# A nanobody against a phage deoxyribosyltransferase

The target is a deoxyribosyltransferase from an unclassified member of the Caudoviricetes, and the binder is a 125-residue nanobody. Structures and outcomes are computed, not measured, with each change judged from its predicted interface.

Target sequence: MTKYEVHSPDPQPYHEKHKPGKRVYIAGRITGVPLFKLSFSIAAFTLVFRGYEPVNHASIDFGPDETEKATWEDYMRACLPMLATCDYIYLLPGWEDSRGARLEKQIADALGIKEVPTPSK

Starting nanobody: QVQLVESGGGVVQPGRSLRLSCAASGSVSSIDSMGWYRQAPGKQRELVASILIALGITNYADSVKGRFTISRDNSKNTMYLQMNSLKPEDTAVYYCYAYRFFIIRPSDGDKDVYWGQGTQVTVSS

Computed backbone of the complex, before any changes:
Amino acid sequence: MTKYEVHSPDPQPYHEKHKPGKRVYIAGRITGVPLFKLSFSIAAFTLVFRGYEPVNHASIDFGPDETEKATWEDYMRACLPMLATCDYIYLLPGWEDSRGARLEKQIADALGIKEVPTPSK
Amino acid sequence: QVQLVESGGGVVQPGRSLRLSCAASGSVSSIDSMGWYRQAPGKQRELVASILIALGITNYADSVKGRFTISRDNSKNTMYLQMNSLKPEDTAVYYCYAYRFFIIRPSDGDKDVYWGQGTQVTVSS
């Protein structure tokens, strides 16, 4: 058991060789998206059902006094270590319009963190 | 903190029904999703059914589609799993869970997921 595992009971992989780790970083646009929490929640909900362990950086909260002062750099410094612990990245629609999500995708590519596999029907 | 207590398990004959309950207490307004896992002897845990509370969207494992129904009480603190047409392969310990996708406080020790203690369902052949 790893210290960083989100407690989502993992359906056993049928072939461990074909089912790498379970942690998935959700990347997407937050600024200018009134319902961004719902989009992240739907993605997290779907990923949990598919046997993944979502890591949702939109859950980062510096506290009421600190959140109003937090800069883009503060959020990125908190998010990038979380991304580095993940096995996959999941890109929400519209991620291309987010400076943060674009940087996260570049870093994921550099680290060999691939997009979540498309489920076969 | 969130506390989850399951009930409704038991021993039944194949073809019969059971209804599991999961009562949630504590900081329940922060829960985004609830659901059921099961674990049979010698097998790994299986996600059986889940509900995204804000939208009422549900998911089911293929092995239980059409037989099991997840629901929540409008009074809000209890989730149910109606299990119809039970089969011996449904025999397992059933665990309720609650998931928080958004952590409001950055304190160590806040959990993304909470588990119940489990309730045994046995379908005797």

Numbering is sequential along each chain and follows no antibody scheme. The site centres on a largely hydrophobic target helix spanning Lys37 to Phe49. Binder Ser33 in CDR1, Ser50, Leu52 and Asn59 in CDR2, and Phe101 in CDR3 surround target Phe45, while CDR3 also reaches the target strand at Ser59 to Asp61. Each design makes substitutions in the parent sequence, meaning the best binder so far.

## The helix face and the neighbouring strand

Swapping in p.Leu52Phe + p.Tyr99Thr is predicted to leave a far weaker binder. In the parent sequence, Leu52 rests against target Ser41, Ile42 and Phe45, and Tyr99 against target Val48. The variant cannot be placed reliably. Crowding at 52 and loss of the ring at 99 are both plausible causes.

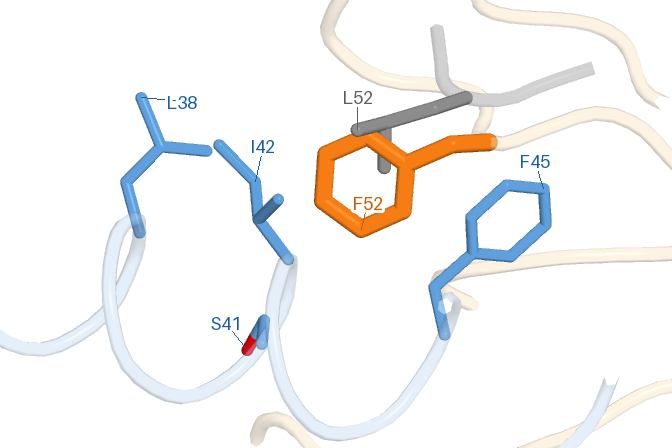
Binder p.Leu52Phe beside target Leu38, Ser41, Ile42 and Phe45, with the old side chain gray, the new one orange and target residues blue. Only one of the repeated predictions is pictured each time, with dashes for its possible hydrogen bonds; the description keeps to bonds found in a majority of the models.

What p.Arg105Ile + p.Asp112Pro does to predicted binding is strengthen it, and both substitutions enter the parent sequence. Binder Arg105 only grazes target Asp61, whereas Ile105, in a shifted pose, forms a backbone-to-backbone hydrogen bond with it. Beta-branched isoleucine favors an extended backbone, which may suit pairing with a strand. Binder position 112 has no stable contact before or after, but proline could contribute by stiffening the loop.

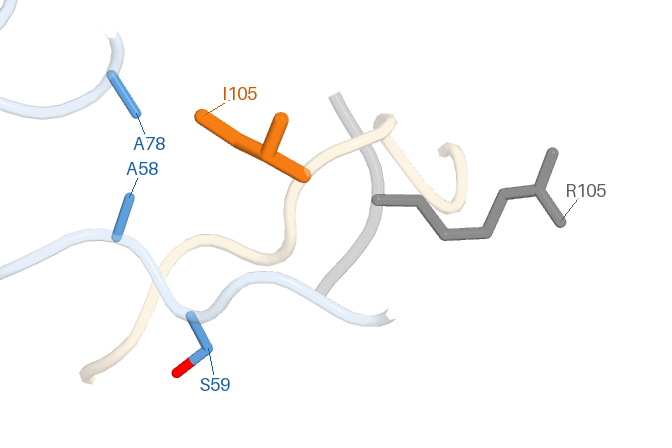
Binder p.Arg105Ile near target Ala58, Ser59 and Ala78, with the old binder overlaid on the new pose.

## CDR2 and the surroundings of target Phe45

In terms of modelled binding, p.Ser50Tyr + p.Ile57Phe makes the binder far inferior to the parent sequence. Binder Ser50 lies against target Phe45, which binder Ile57 just brushes. No dependable complex emerges with the substitutions, perhaps because two large rings cannot fit around that phenylalanine together.

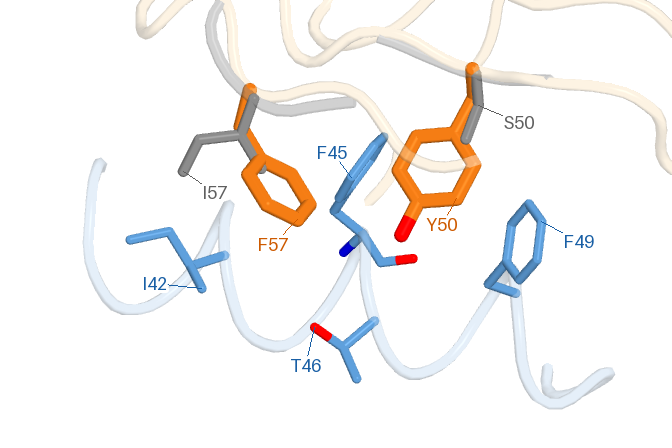
Binder p.Ser50Tyr + p.Ile57Phe overlaid on the earlier pose, with target Ile42, Phe45, Thr46 and Phe49.

Set against the parent sequence, the p.Leu52Phe + p.Pro106Ala variant has much poorer computed binding. Binder Phe52 keeps leucine's partners and adds target Leu38, while Ala106 skims target Phe62 and Gly63 as well as Asp61. However, the pose moves and binder Ile105 loses its hydrogen bond to target Asp61. Touching more residues apparently does not compensate for disturbed strand pairing.

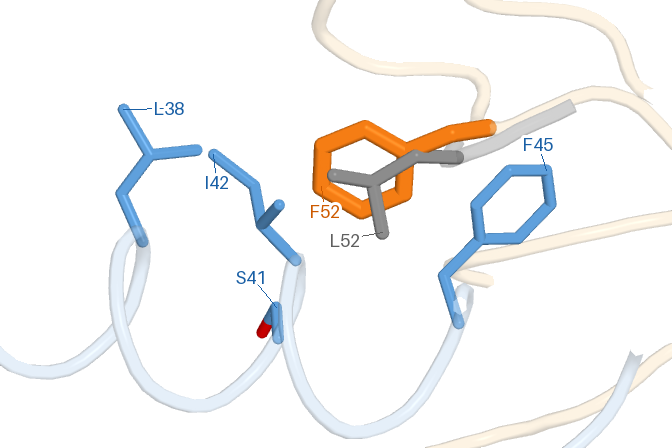
Binder p.Leu52Phe with target Leu38, Ser41, Ile42 and Phe45.

The read on p.Ile51Thr + p.Thr58Tyr is a predicted loss in affinity. Binder position 51 stays marginally in touch with target Phe45, and position 58 loses its faint contact there. Elsewhere, binder Tyr99 gains target Pro54 while binder Ser33 loses its packing against Phe45. Position 51 usually faces a nanobody's core, so a polar residue may unsettle CDR2.

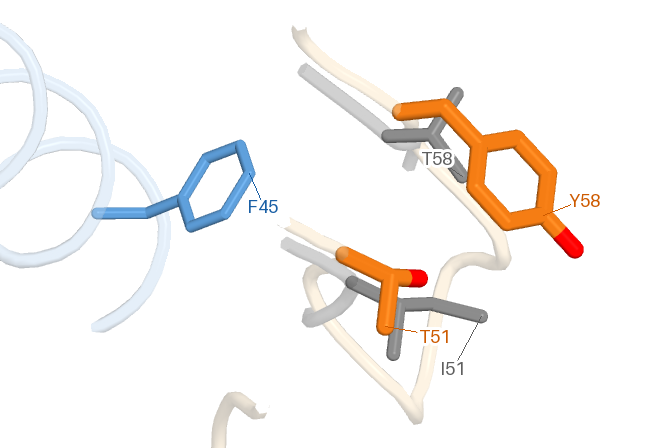
Binder p.Ile51Thr + p.Thr58Tyr with target Phe45.

If p.Asp32Arg + p.Ile57Tyr is introduced, binding is expected to weaken sharply. Binder Asp32 has no lasting contact and Ile57 only a slight one with target Phe45, so the old contacts do not explain why the variant finds no convincing placement. Both designs with an aromatic at 57 fare badly, though here the charge reversal could also be responsible.

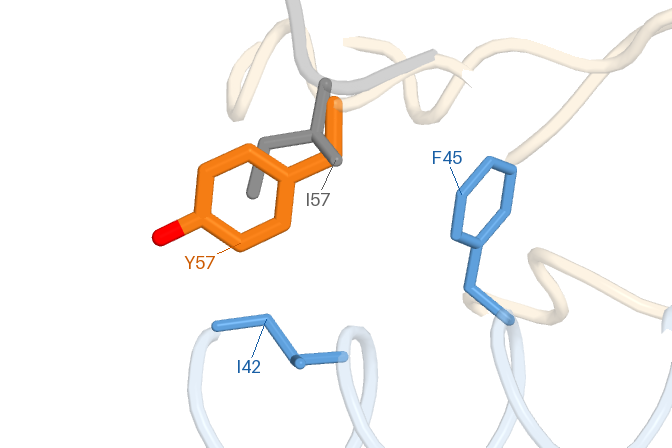
Binder p.Ile57Tyr overlaid on the earlier pose, with target Ile42 and Phe45.

## Along the target helix

Swapping in p.Leu52Ala + p.Tyr99His is expected to leave a much weaker binder, and its pose is uncertain. Alanine removes most of the side chain that meets target Ser41, Ile42 and Phe45, while histidine offers target Val48 a smaller, more polar ring. Larger and smaller residues at binder 52 now both accompany losses, suggesting that leucine fits closely, although it is never changed alone.

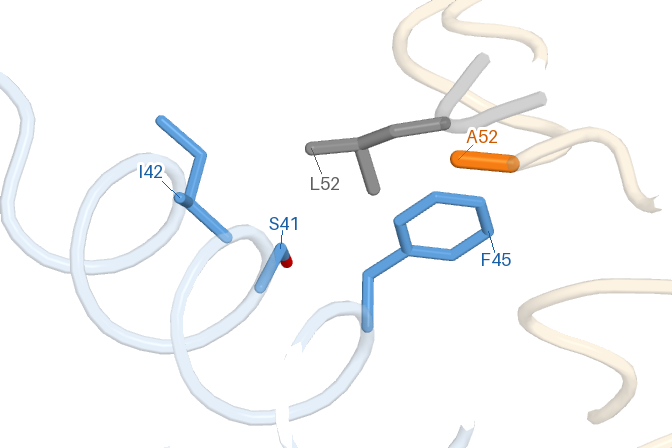
Binder p.Leu52Ala with target Ser41, Ile42 and Phe45.

What p.Phe101Thr + p.Pro106Tyr does to modelled binding is weaken it greatly, leaving no trustworthy arrangement. Binder Phe101 covers target Ser41, Ala44 and Phe45, where the small serine and alanine leave room for a ring that threonine probably cannot replace. Binder Pro106 hardly meets target Asp61, but its rigidity may shape CDR3.

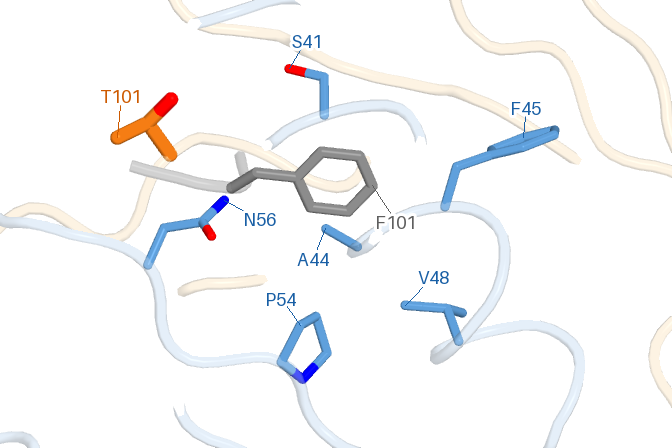
Binder p.Phe101Thr overlaid on the earlier pose, with target Ser41, Ala44, Phe45, Val48, Pro54 and Asn56.

For predicted binding, p.Ser33Ile + p.Asn59Val puts the binder far below the parent sequence. Binder Ser33 and Asn59 both contact target Phe45, and Asn59 also reaches target Phe49. Hydrophobic replacements might seem suited to these rings, yet the variant has no reliable pose. Their branched shapes may fit poorly.

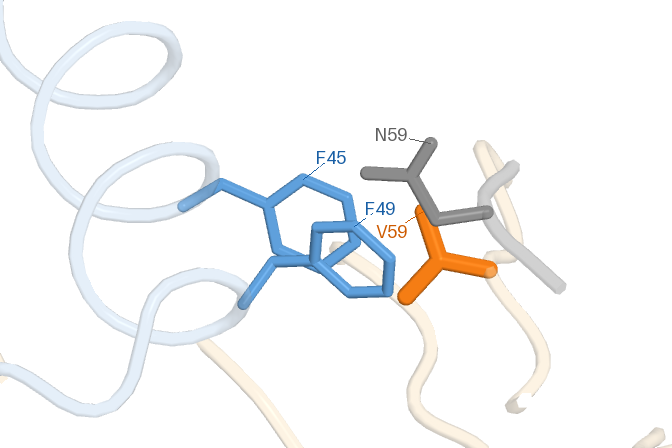
Binder p.Asn59Val with target Phe45 and Phe49.

Compared with the parent sequence, the p.Leu55Lys + p.Phe102Tyr variant is computed to bind far less well. Binder Leu55 contacts target Leu38 and Ile42, but lysine keeps only Leu38. In a shifted pose, binder Tyr102 hydrogen-bonds to the backbone of target Lys37 and trades target Phe40 and Asn56 for Ala58 and Ser59. The new bond seemingly cannot repay the altered packing and a charge beside a hydrophobic patch.

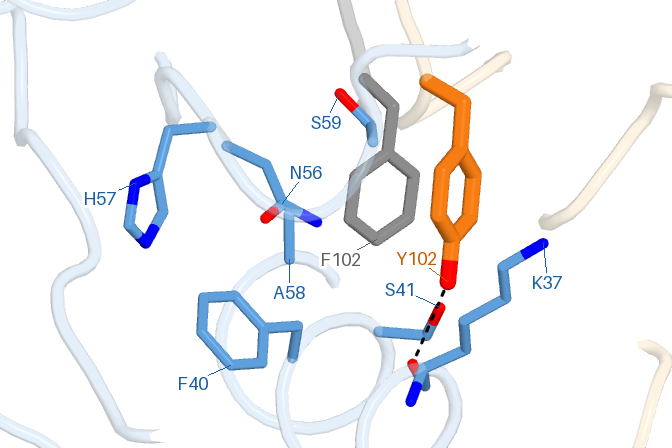
Binder p.Phe102Tyr with target Lys37, Phe40, Ser41 and Asn56 through Ser59.

The read on p.Ser50His + p.Leu55Ile is a predicted gain in affinity, and this design becomes the parent sequence. Where serine meets only target Phe45, binder His50 spans Phe45, Val48 and Phe49. Binder Ile55 retains target Leu38 and Ile42. Packing against target Phe45 passes from binder Ser33 and Asn59 to Ile57, and binder Tyr99 picks up target Pro54. Histidine's compact ring may fill a space too tight for the earlier tyrosine, though its contribution cannot be separated from that of Ile55.

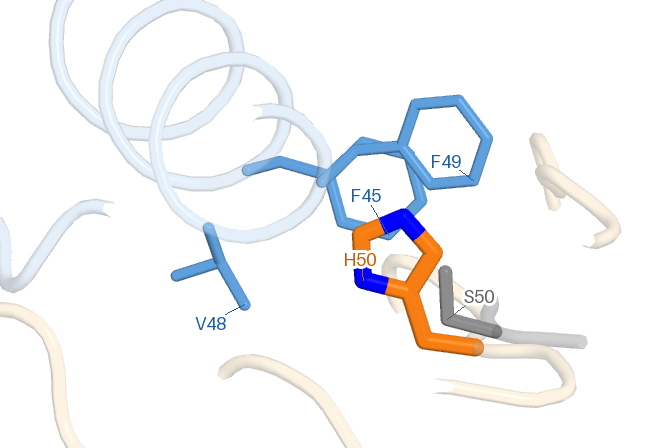
Binder p.Ser50His with target Phe45, Val48 and Phe49.

If p.Ile55Arg + p.Tyr99Phe is introduced, predicted binding falls steeply and the complex becomes ill defined. Arginine brings charge to the position facing target Leu38 and Ile42, echoing the lysine design. Phenylalanine preserves the ring that meets target Val48 and Pro54, so the charge looks the likelier cause, but the missing hydroxyl may matter too.

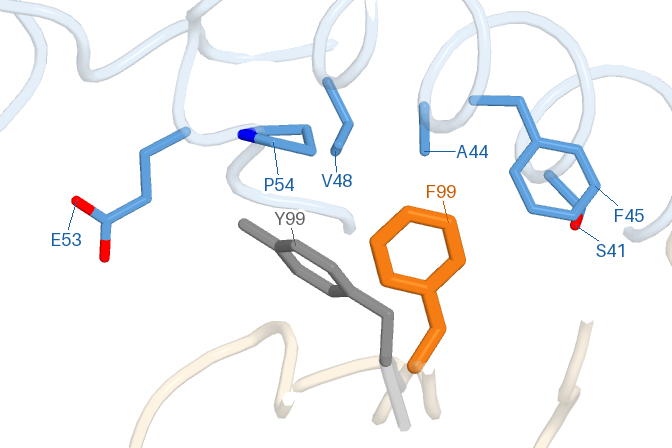
Binder p.Tyr99Phe with target Ser41, Ala44, Phe45, Val48, Glu53 and Pro54.

## CDR3 between the helix and the strand

Swapping in p.Ser33Ala + p.Ile105Ser is predicted to leave a weaker binder. In the current parent sequence, Ile105 nestles against target Ala58 and Ala78 and pairs its backbone with target Ser59 and Asp61. Serine holds none of these contacts. Binder Ile103 also loses its backbone bond to target Ser59, and binder Leu52 its contact with target Ser41. Binder Ala33 sits more firmly on target Phae45, but apparently cannot offset the loosened strand.

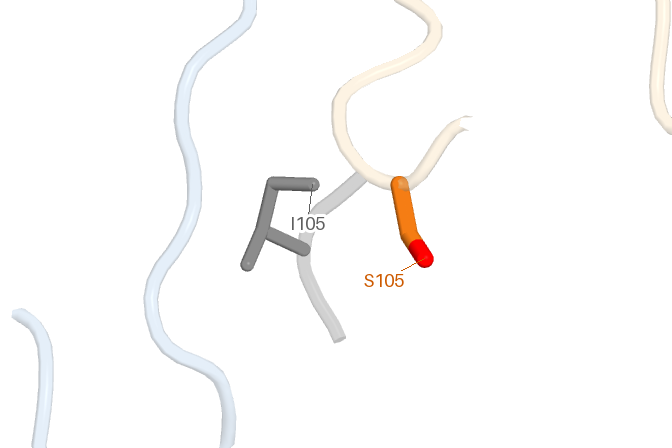
Binder p.Ile105Ser, with the old binder overlaid on the new pose and no target residue near enough to draw.

What p.Ile55Glu + p.Phe102Tyr does to computed binding is weaken it severely, with no credible docking. Glutamate puts a negative charge where isoleucine meets target Leu38 and Ile42, and tyrosine adds a hydroxyl to the ring lying against target Lys37, Phe40 and Asn56. Either sign of charge at binder 55 now accompanies a large loss, although Tyr102 shares two of those designs.

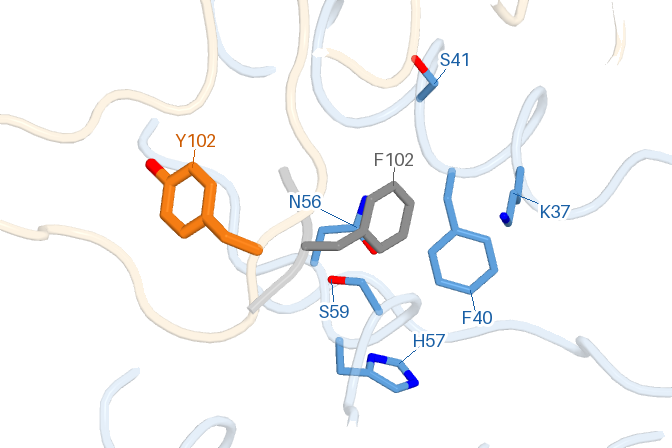
Binder p.Phe102Tyr with target Lys37, Phe40, Ser41, Asn56, His57 and Ser59.

In terms of expected binding, p.Phe102Leu + p.Pro106Val makes the binder far inferior to the parent sequence. Binder Leu102 gives up target Lys37, Phe40 and Asn56 for Ser59, and Val106 settles on target Phe62 as the pose changes. Binder Ser33 regains target Phe45, but binder Tyr99 loses target Pro54 and binder Ile103 its backbone bond to target Ser59. The phenylalanine, the proline or both may keep CDR3 in register.

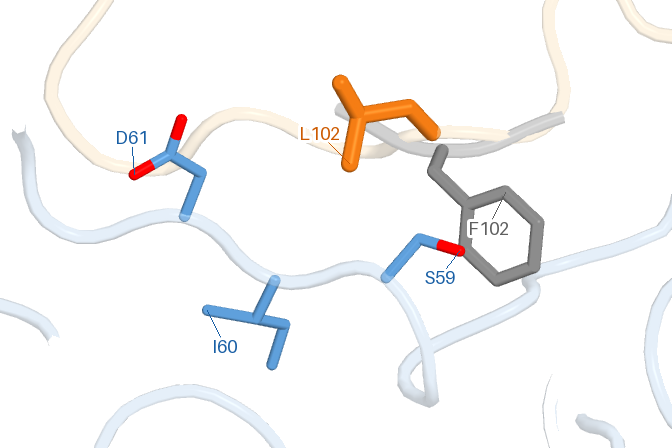
Binder p.Phe102Leu near target Ser59, Ile60 and Asp61, with the old binder overlaid on the new pose.

The p.Ile57Gly + p.Ile105Met variant is about level with the parent sequence in predicted binding and is not carried forward. Binder Gly57 scarcely reaches target Phe45, and binder Leu52 loses target Ser41. Binder Met105 drops the packing against target Ala58 and Ala78 but keeps the backbone bonds to Ser59 and Asp61. This suggests that the pairing matters more than those side-chain contacts.

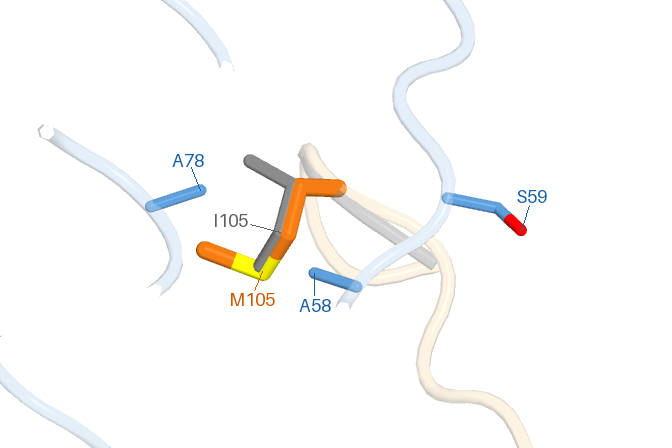
Binder p.Ile105Met with target Ala58, Ser59 and Ala78.

If p.Ser33Asn + p.Ile105Arg is introduced, binding is predicted to weaken greatly, and no pose is well supported. Arginine probably suits the nonpolar spot by target Ala58 and Ala78 poorly, endangering the backbone pairing. Yet the starting nanobody docks with Arg105, so the larger asparagine at binder 33, on the edge of target Phe45, may share the blame.

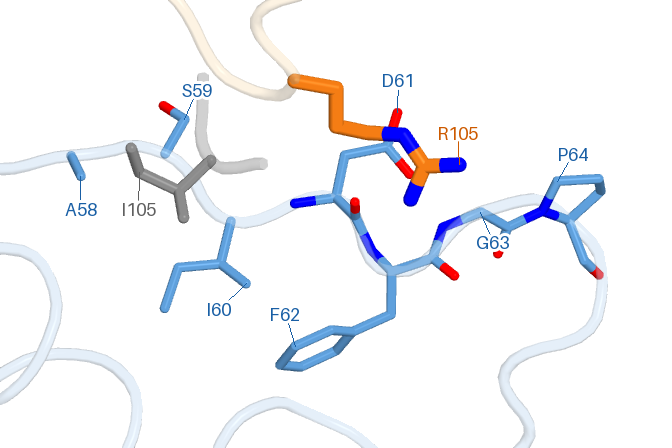
Binder p.Ile105Arg overlaid on the earlier pose, with target Ala58 through Pro64.

## The whole interface

The best design carries p.Ser50His + p.Leu55Ile + p.Arg105Ile + p.Asp112Pro. Its predicted binding is far better than that of the starting nanobody, and its interface is modelled with moderate confidence.

Final sequence: QVQLVESGGGVVQPGRSLRLSCAASGSVSSIDSMGWYRQAPGKQRELVAHILIAIGITNYADSVKGRFTISRDNSKNTMYLQMNSLKPEDTAVYYCYAYRFFIIIPSDGDKPVYWGQGTQVTVSS

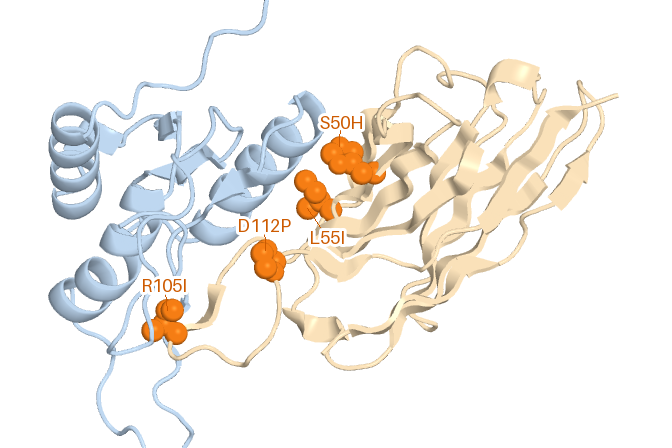
The final complex, with the target pale blue, the binder pale orange and side chains that differ from the start as orange spheres.

Because substitutions always come in pairs, preferences at single positions remain inferences. On the target helix, the predictions favor close, mostly nonpolar packing around Phe45. For the binder, that means a compact ring such as histidine at 50, leucine at 52, an aliphatic residue at 55, and Tyr99, Phe101 and Phe102 left intact. Binder Leu47 and Asn59 help cover target Phe49.

At the target strand, the predictions favor backbone pairing of binder 103 and 105 with Ser59 and Asp61. Binder Ile103 also rests on target Met82, and either isoleucine or methionine appears acceptable at 105. They disfavor designs with charge at binder 55, serine or arginine at 105, aromatics at 57, a resized residue at 52, bulkier residues at 33, or a replacement for Pro106, and they give little reward for new contacts made at the expense of the strand pairing.